# A nanobody interface on the helical face of a Methylobacterium Hpt protein

The nanobody covers a largely helical surface of the Hpt protein from Methylobacterium. This face combines a hydrophobic patch of leucine and valine, a stretch bearing positively charged arginines, and a helix whose small side chains leave its backbone accessible.

Target sequence: MADDPTALRDEDARITALPIHDERKYADTLDLVGEATAKRLLGRLIDQLQAAFQGDEDRAVIAREAHALISTSGLLGCDRLSELCRDLEEAAKAGLDLRGRLCTARRTRDLTAAALLALRD

Starting nanobody (VHH): EVQLVESGGGLVQPGGSLRLSCAASGRASYVMYLGWFRQAPGQEREFVALIQARPWHLDYSDSAKGRFTISRDNAKNTVYLQMNSLKPEDTGVYFCAANNEMQFIGTYWGQGTQVTVSS

The predicted pose of the binder on its target:
């Protein structure tokens, strides 16, 4: 049930359709919280991305790292990473196979970090 | 659909304290961000404080740091702004705001509560 192949394919398609970085959502957040706050949030997210998902086998660590990325990544327009982390945290807590999810999360982490560093340039 | 109602505003002397409340009702399961904003007459609305869920993170404007504390009571579905060491420049209407289903912050707004700091 939790690893129903049809449900996993539908969820993968939904998440893959989300942007790595939604510039409109970022701009909306920036306008409301101001440049100083947005820069602090961005720096925190970049630091978290650099530390995340380094250890493969510890489910509790993976769940905690995924949990830490959900809100700030979403707030800054990193919708794909935010939803992948939500899915990864749930899968880790449910005892599901994490190999594919973690591989996807690491790839998306790297794409997200690249997008955010380019934004700072 | 989330409805937000602020309360706790009032008249206070410089150096005094107030505690604002933002009570949320409606379908709030998608709400991950709640912010406090303020607007003085003739001024643009400005950011005061932000609380994020998953995980709980707090951020403050430079003017609020060290004087204001944002907090949450999940049992009451309420977010608070504790304001200490109030200054006349803190005078304004204080609004809370929350995100919509697409996670855009600033979609749902309360009607505001007046804070006046004067001798």
């Amino acid at each position: 049930m939790a690893d129903d192949p049809t449900a996993l394919r539908d969820e993968d398609a939904r998440i893959t359709a989300l942007p790595i970085h939604d510039e409109r959502k970022y701009a909306d957040t920036l306008d409301l919280v101001g440049e100083a706050t947005a820069k602090r949030l961005l720096g925190r997210l970049i630091d978290q991305l650099q530390a995340a998902f380094q250890g493969d086998e510890d489910r509790a660590v993976i769940a905690r790292e995924a949990h830490a990325l959900i809100s700030t990544s979403g707030l800054l327009g990193c919708d794909r990473l935010s939803e992948l982390c939500r899915d990864l945290e749930e899968a880790a807590k449910a005892g599901l196979d994490l190999r594919g999810r973690l591989c996807t999360a690491r790839r998306t982490r790297d794409l997200t970090a690249a997008a955010l560093l380019a934004l700072r340039d | 659909e989330v409805q937000l109602v602020e309360s706790g505003g009032g008249l206070v002397q410089p150096g005094g304290s107030l505690r604002l409340s933002c009570a949320a009702s409606g379908r709030a399961s998608y709400v991950m961000y709640l912010g406090w904003f303020r607007q003085a007459p003739g001024q643009e609305r400005e950011f005061v404080a932000l609380i994020q869920a998953r995980p709980w993170h707090l951020d403050y404007s430079d003017s609020a740091k060290g004087r204001f504390t944002i907090s949450r009571d999940n049992a009451k579905n309420t977010v608070y702004l504790q304001m200490n060491s109030l200054k006349p420049e803190d005078t304004g209407v204080y609004f809370c705001a929350a995100n919509n289903e697409m996670q855009f912050i600033g979609t749902y707004w309360g009607q505001g509560t007046q804070v006046t700091v004067s001798s």

All structures and binding effects described here are computed predictions, not measurements. Numbering is sequential along each chain rather than by an antibody scheme. Each design is made from the running best, initially the starting nanobody.

## CDR1 and CDR2 around target S71

M32Y+Y33L changes neighboring CDR1 residues. Binder M32 rests against target S71, while binder Y33 contacts target S71 and L75 and hydrogen-bonds to the S71 backbone. With this variant, binding is expected to decrease sharply. The model finds no reliable placement for the binder, so contacts cannot explain the loss.

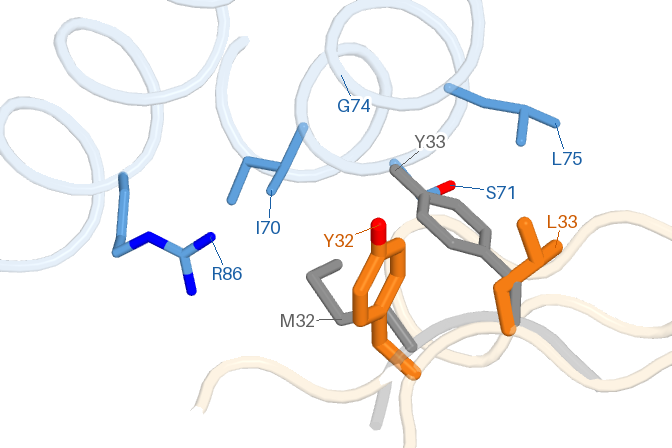
M32Y+Y33L overlaid on the earlier pose near target S71, G74 and L75, with old side chains gray, new ones orange and target residues blue. In every panel, a dashed line is a polar contact in that particular model; the text counts only contacts that most of the models share.

M32Y+P55D replaces the same methionine beside target S71 and a CDR2 proline touching target A68. When the pair is introduced, predicted binding improves, making this the running best. In a shifted pose, binder Y32 spreads across target I70, S71, G74 and L75, and binder D55 forms a salt bridge with target R44. Binder R54 and H57 gain hydrogen bonds as Q52 and M102 lose theirs. Aromatic coverage and charge pairing could both help, and this design does not separate them.

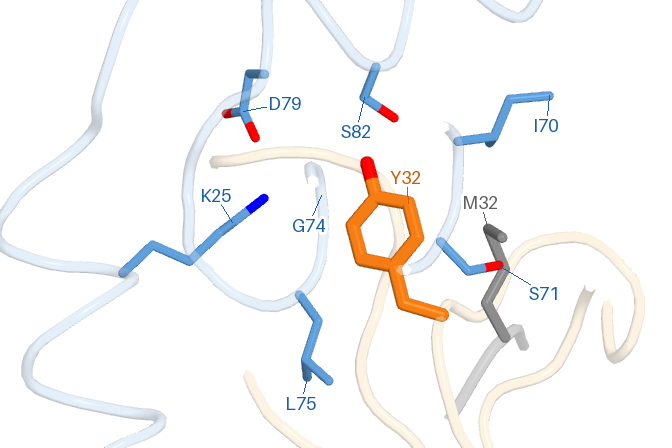
M32Y beside target I70, S71, G74 and L75.

Q52V+R54Q alters CDR2. Binder Q52 touches target T72 and L75. Binder R54 lies along target H67, I70 and S71, hydrogen-bonding to H67 and S71 through its backbone and to S71 through its side chain. As modeled, the pair appears to impair binding. The valine touches target S71 instead, and the glutamine keeps the packing but loses the S71 bonds. Either change could be responsible.

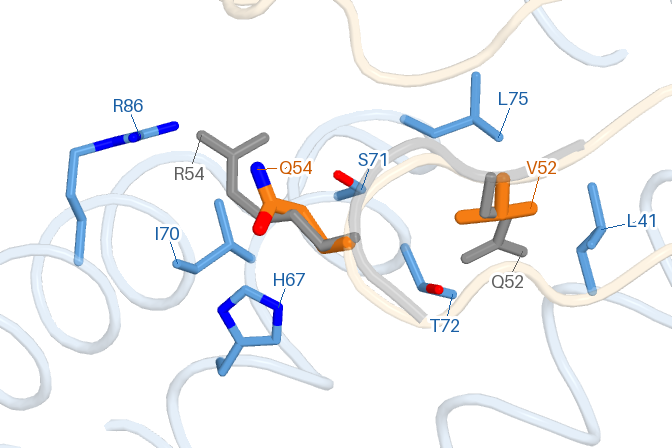
Q52V+R54Q with target H67, I70, S71, T72 and L75.

R54S shortens that arginine, which covers target H67, I70 and S71 but sits near the like charge of target R86. The predicted takeaway is that binding deteriorates severely. Serine only grazes target H67 and S71, the pose shifts, and binder Y32 leaves target G74 and L75. Lost packing seems to outweigh any relief from repulsion.

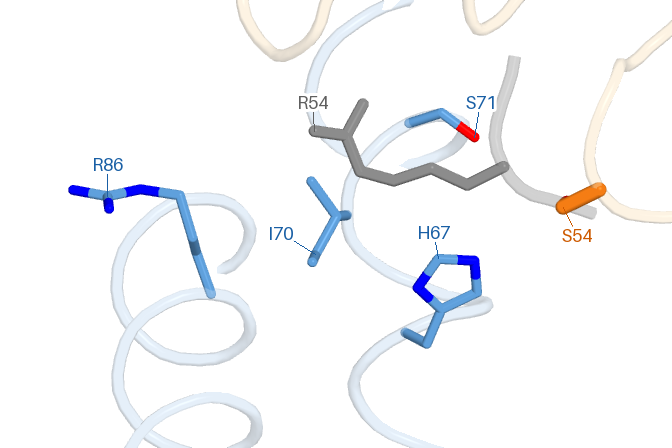
R54S near target H67, I70, S71 and R86.

R54T puts a short, branched residue at the same site along target H67, I70 and S71. With it included, the binder is predicted to underperform the running best. Threonine still touches those residues and hydrogen-bonds to H67 and S71, so the contacts do not readily explain the decline. Arginine may simply cover more surface.

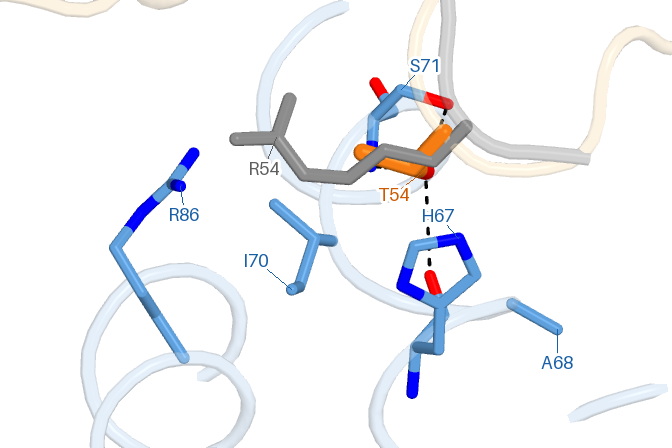
R54T with target H67, A68, I70 and S71.

Y33K+D55W replaces the tyrosine against target L75 and the aspartate that touches target A68 and pairs with R44. If the binder undergoes both mutations, the complex is expected to form far less readily. No dependable pose emerges. A charge beside leucine and a bulky ring in place of a salt bridge are both plausible costs.

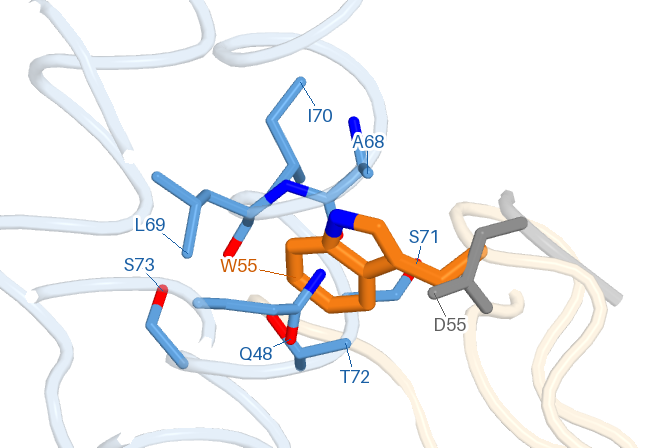
D55W overlaid on the earlier pose near target Q48, A68, S71 and T72.

## CDR3 and the CDR2 contact with target H67

Q103P changes a CDR3 residue that has no persistent contact with the target. Binding is expected to increase, and the running best now carries M32Y+P55D+Q103P. Proline makes no lasting contact either, but binder I105 now meets target K25 and binder T107 meets target L32, while binder R54 loses its side-chain bond to target S71. Proline restricts the backbone and may favor a loop shape that presents its neighbors better.

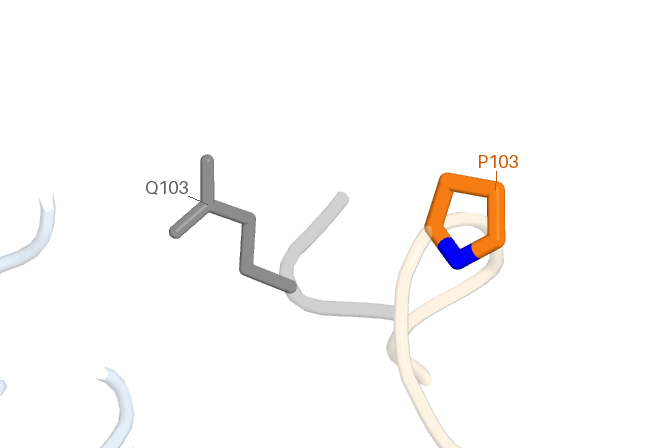
Q103P, with the previous binder overlaid on the new pose.

R54H substitutes a ring for the arginine along target H67, I70 and S71. When it is introduced, predicted binding declines. Histidine retains the packing partners and backbone hydrogen bonds, although binder T107 loses target L32. The local contacts offer no clear explanation.

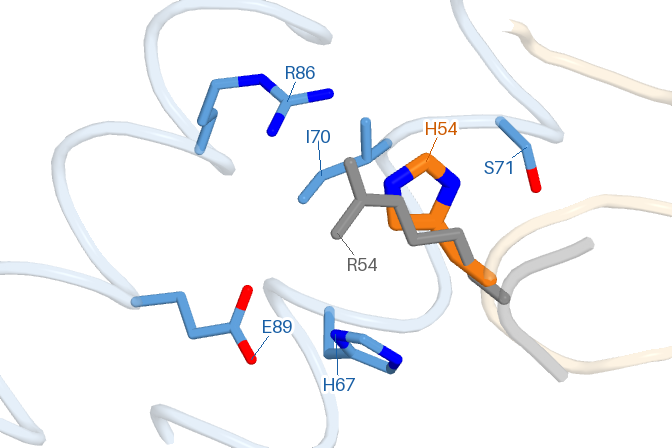
R54H near target H67, I70, S71 and R86.

R54S, now in the P103 background, again removes the long side chain beside target H67, I70 and S71. In the model it appears to impair binding greatly. Serine hydrogen-bonds to target H67 and S71 but packs only against H67, and binder Y32 loses target I70. Added hydrogen bonds apparently cannot replace the arginine's coverage.

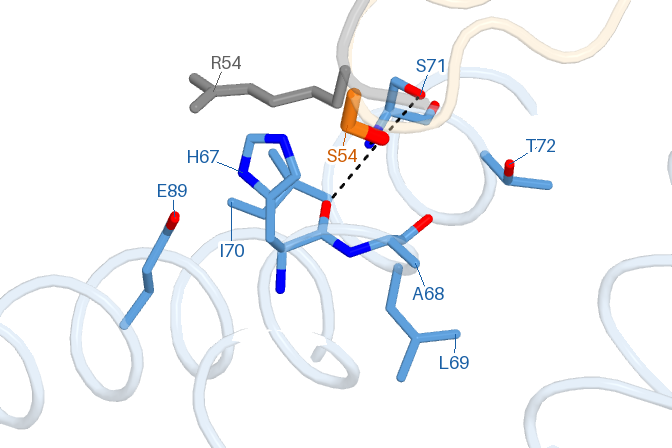
R54S with target H67, A68, I70 and S71.

T107V exchanges a hydroxyl for a methyl on the CDR3 residue touching target L32. Here predicted binding holds about steady, and the running best keeps threonine. Valine touches the same leucine, suggesting that either similarly shaped side chain serves.

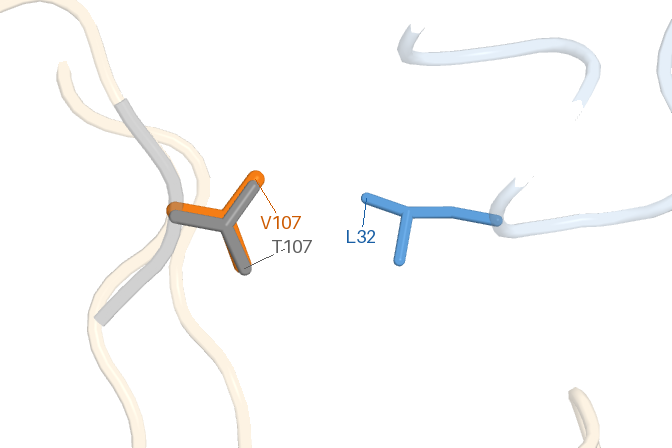
T107V beside target L32.

## The surface from target R40 and R44 across to L75

H57F+M102G replaces a CDR2 histidine that rests against and hydrogen-bonds to target R44, along with a CDR3 methionine touching target E83. With both changes, the complex is predicted to form much less readily. Phenylalanine contacts target L41 and R44 without the hydrogen bond, and glycine makes no stable contact. The pose shifts, taking binder Y32 and Q52 off target L75. Either the lost bond or a looser CDR3 could contribute.

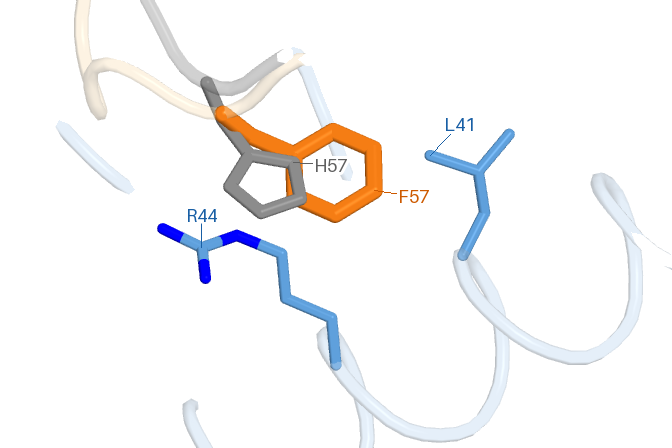
H57F beside target L41 and R44.

L50F enlarges a CDR2 residue that only brushes target V33 and L41. Binding is expected to fall steeply relative to the running best. The ring makes fuller contact with both, but binder Y32 loses target I70 and binder I105 loses target K25. Extra bulk here probably disturbs the fit elsewhere.

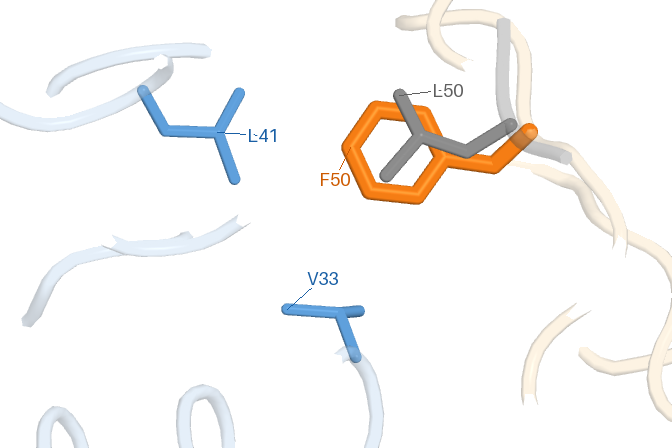
L50F with target V33 and L41.

R54S+N99M changes the arginine along target H67, I70 and S71 and a CDR3 asparagine in light contact with target L75. When both are introduced, predicted binding declines. Serine keeps only a backbone bond to target H67, methionine reaches target L32, and in the shifted pose binder D55 and H57 lose their polar links to target R44. The decline is milder than with R54S alone, so N99M may partly compensate.

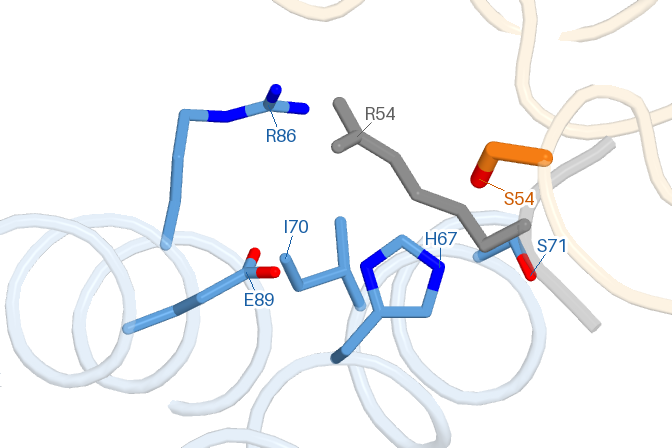
R54S near target H67, I70, S71, R86 and E89.

Y32A+D59F removes the ring spanning target I70, S71, G74 and L75, and the CDR2 aspartate that touches target T37 and pairs with R40. The modeled effect is a large loss of binding. Alanine reaches only target S71, while phenylalanine lies against target R40 and L41 with no salt bridge. Both losses may matter, but their shares are unknown.

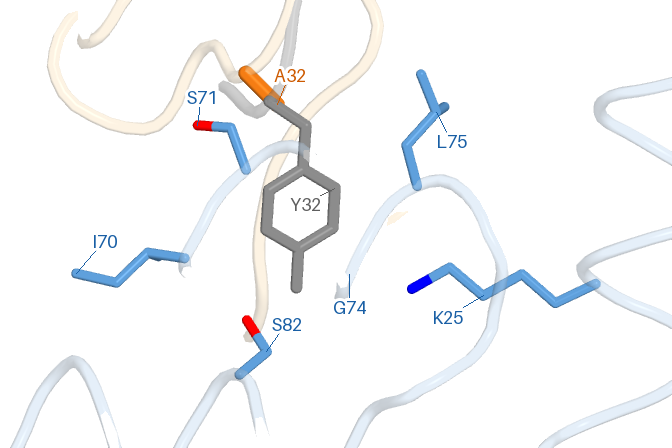
Y32A with target I70, S71, G74 and L75.

R54T, this time alongside P103, replaces the arginine covering target H67, I70 and S71. The prediction is that binding deteriorates badly. Threonine keeps those partners and adds hydrogen bonds, yet binder Y32 loses target I70 and binder T107 loses target L32. A short polar residue may satisfy the helix locally at the expense of packing elsewhere.

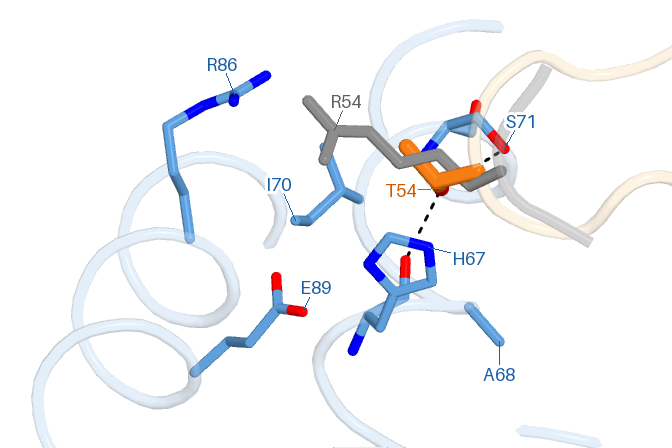
R54T beside target H67, A68, I70 and S71.

Y32M restores the original methionine where tyrosine covers target I70, S71, G74 and L75. With it included, the binder is expected to trail the running best by a wide margin. Methionine reaches only target S71 and G74. Binder R54 gains a salt bridge with target E89 but loses its backbone bond to S71. This reversion isolates the tyrosine's value, which probably comes from laying a broad side chain over small residues.

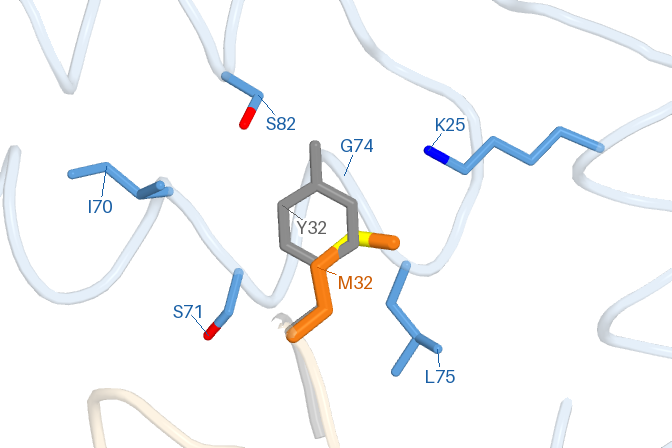
Y32M near target I70, S71, G74 and L75.

Y32F+Q52A removes that tyrosine's hydroxyl and trims the glutamine touching target T72 and L75. After these mutations, the complex is predicted to form far less readily. Phenylalanine keeps target I70, S71 and G74 but loses L75, and alanine scarcely reaches target S71. Neither new residue touches L75, which may matter, but the hydroxyl's role cannot be separated from the glutamine's.

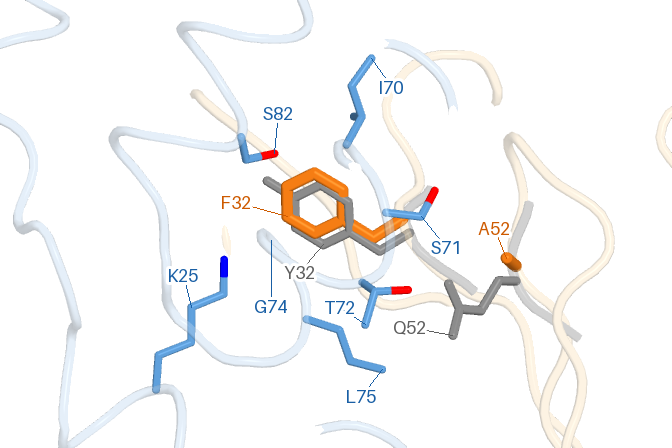
Y32F+Q52A with target I70, S71, T72, G74 and L75.

H57F alone replaces the histidine hydrogen-bonded to target R44. Binding is expected to decrease. Phenylalanine touches target L41 and R44 but cannot make that bond, and binder Y32 loses target I70, despite new hydrogen bonds from binder D55 and D59. A polar ring seems to suit the arginine better. The larger loss with H57F+M102G suggests that M102G adds a cost of its own there.

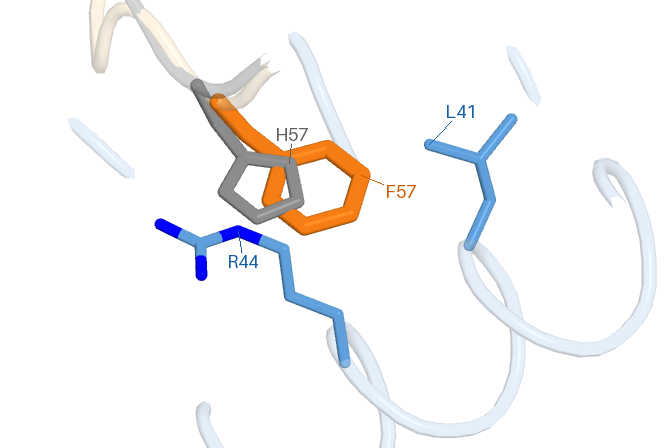
H57F with target L41 and R44.

## What the target surface favors

The best design overall carries M32Y+P55D+Q103P. It is predicted to bind far better than the starting nanobody, with a confidently modeled interface.

Final sequence: EVQLVESGGGLVQPGGSLRLSCAASGRASYVYYLGWFRQAPGQEREFVALIQARDWHLDYSDSAKGRFTISRDNAKNTVYLQMNSLKPEDTGVYFCAANNEMPFIGTYWGQGTQVTVSS

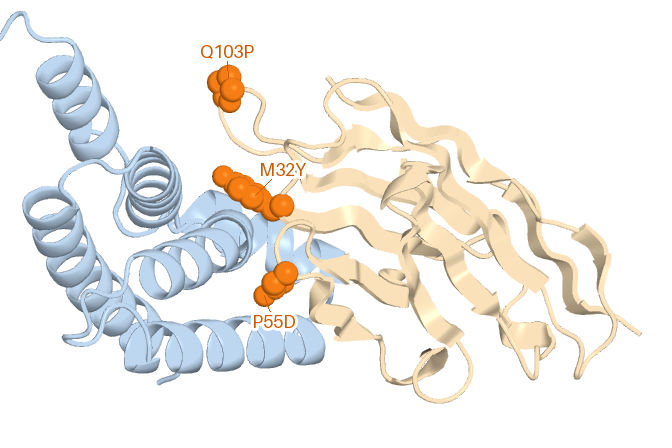
The whole final complex, with the target pale blue, the binder pale orange and the side chains changed by M32Y+P55D+Q103P as orange spheres.

The predictions favor broad coverage of the target helix from H67 to L75, with tyrosine at binder position 32 and arginine at 54. Every replacement tried at 54 fares worse, even though the arginine sits near target R86. Binder Y33 and Q52 also cover target L75, though they are changed only in paired mutations.

Along the target's basic stretch, the favored design offers acidic and polar partners: binder D55 and H57 for target R44, and binder D59 for target R40. Of these, only H57 is tested alone. Binder E101 also pairs with target R86. The hydrophobic patch at target L32 and V33 meets framework residues F37, F47 and W109, along with threonine or valine at binder 107. Proline is favored at binder 103, probably for loop shape.

The predictions argue against shrinking binder 32 or 54, placing phenylalanine at 50 or 57, and accepting new local contacts at the price of packing across the rest of the interface.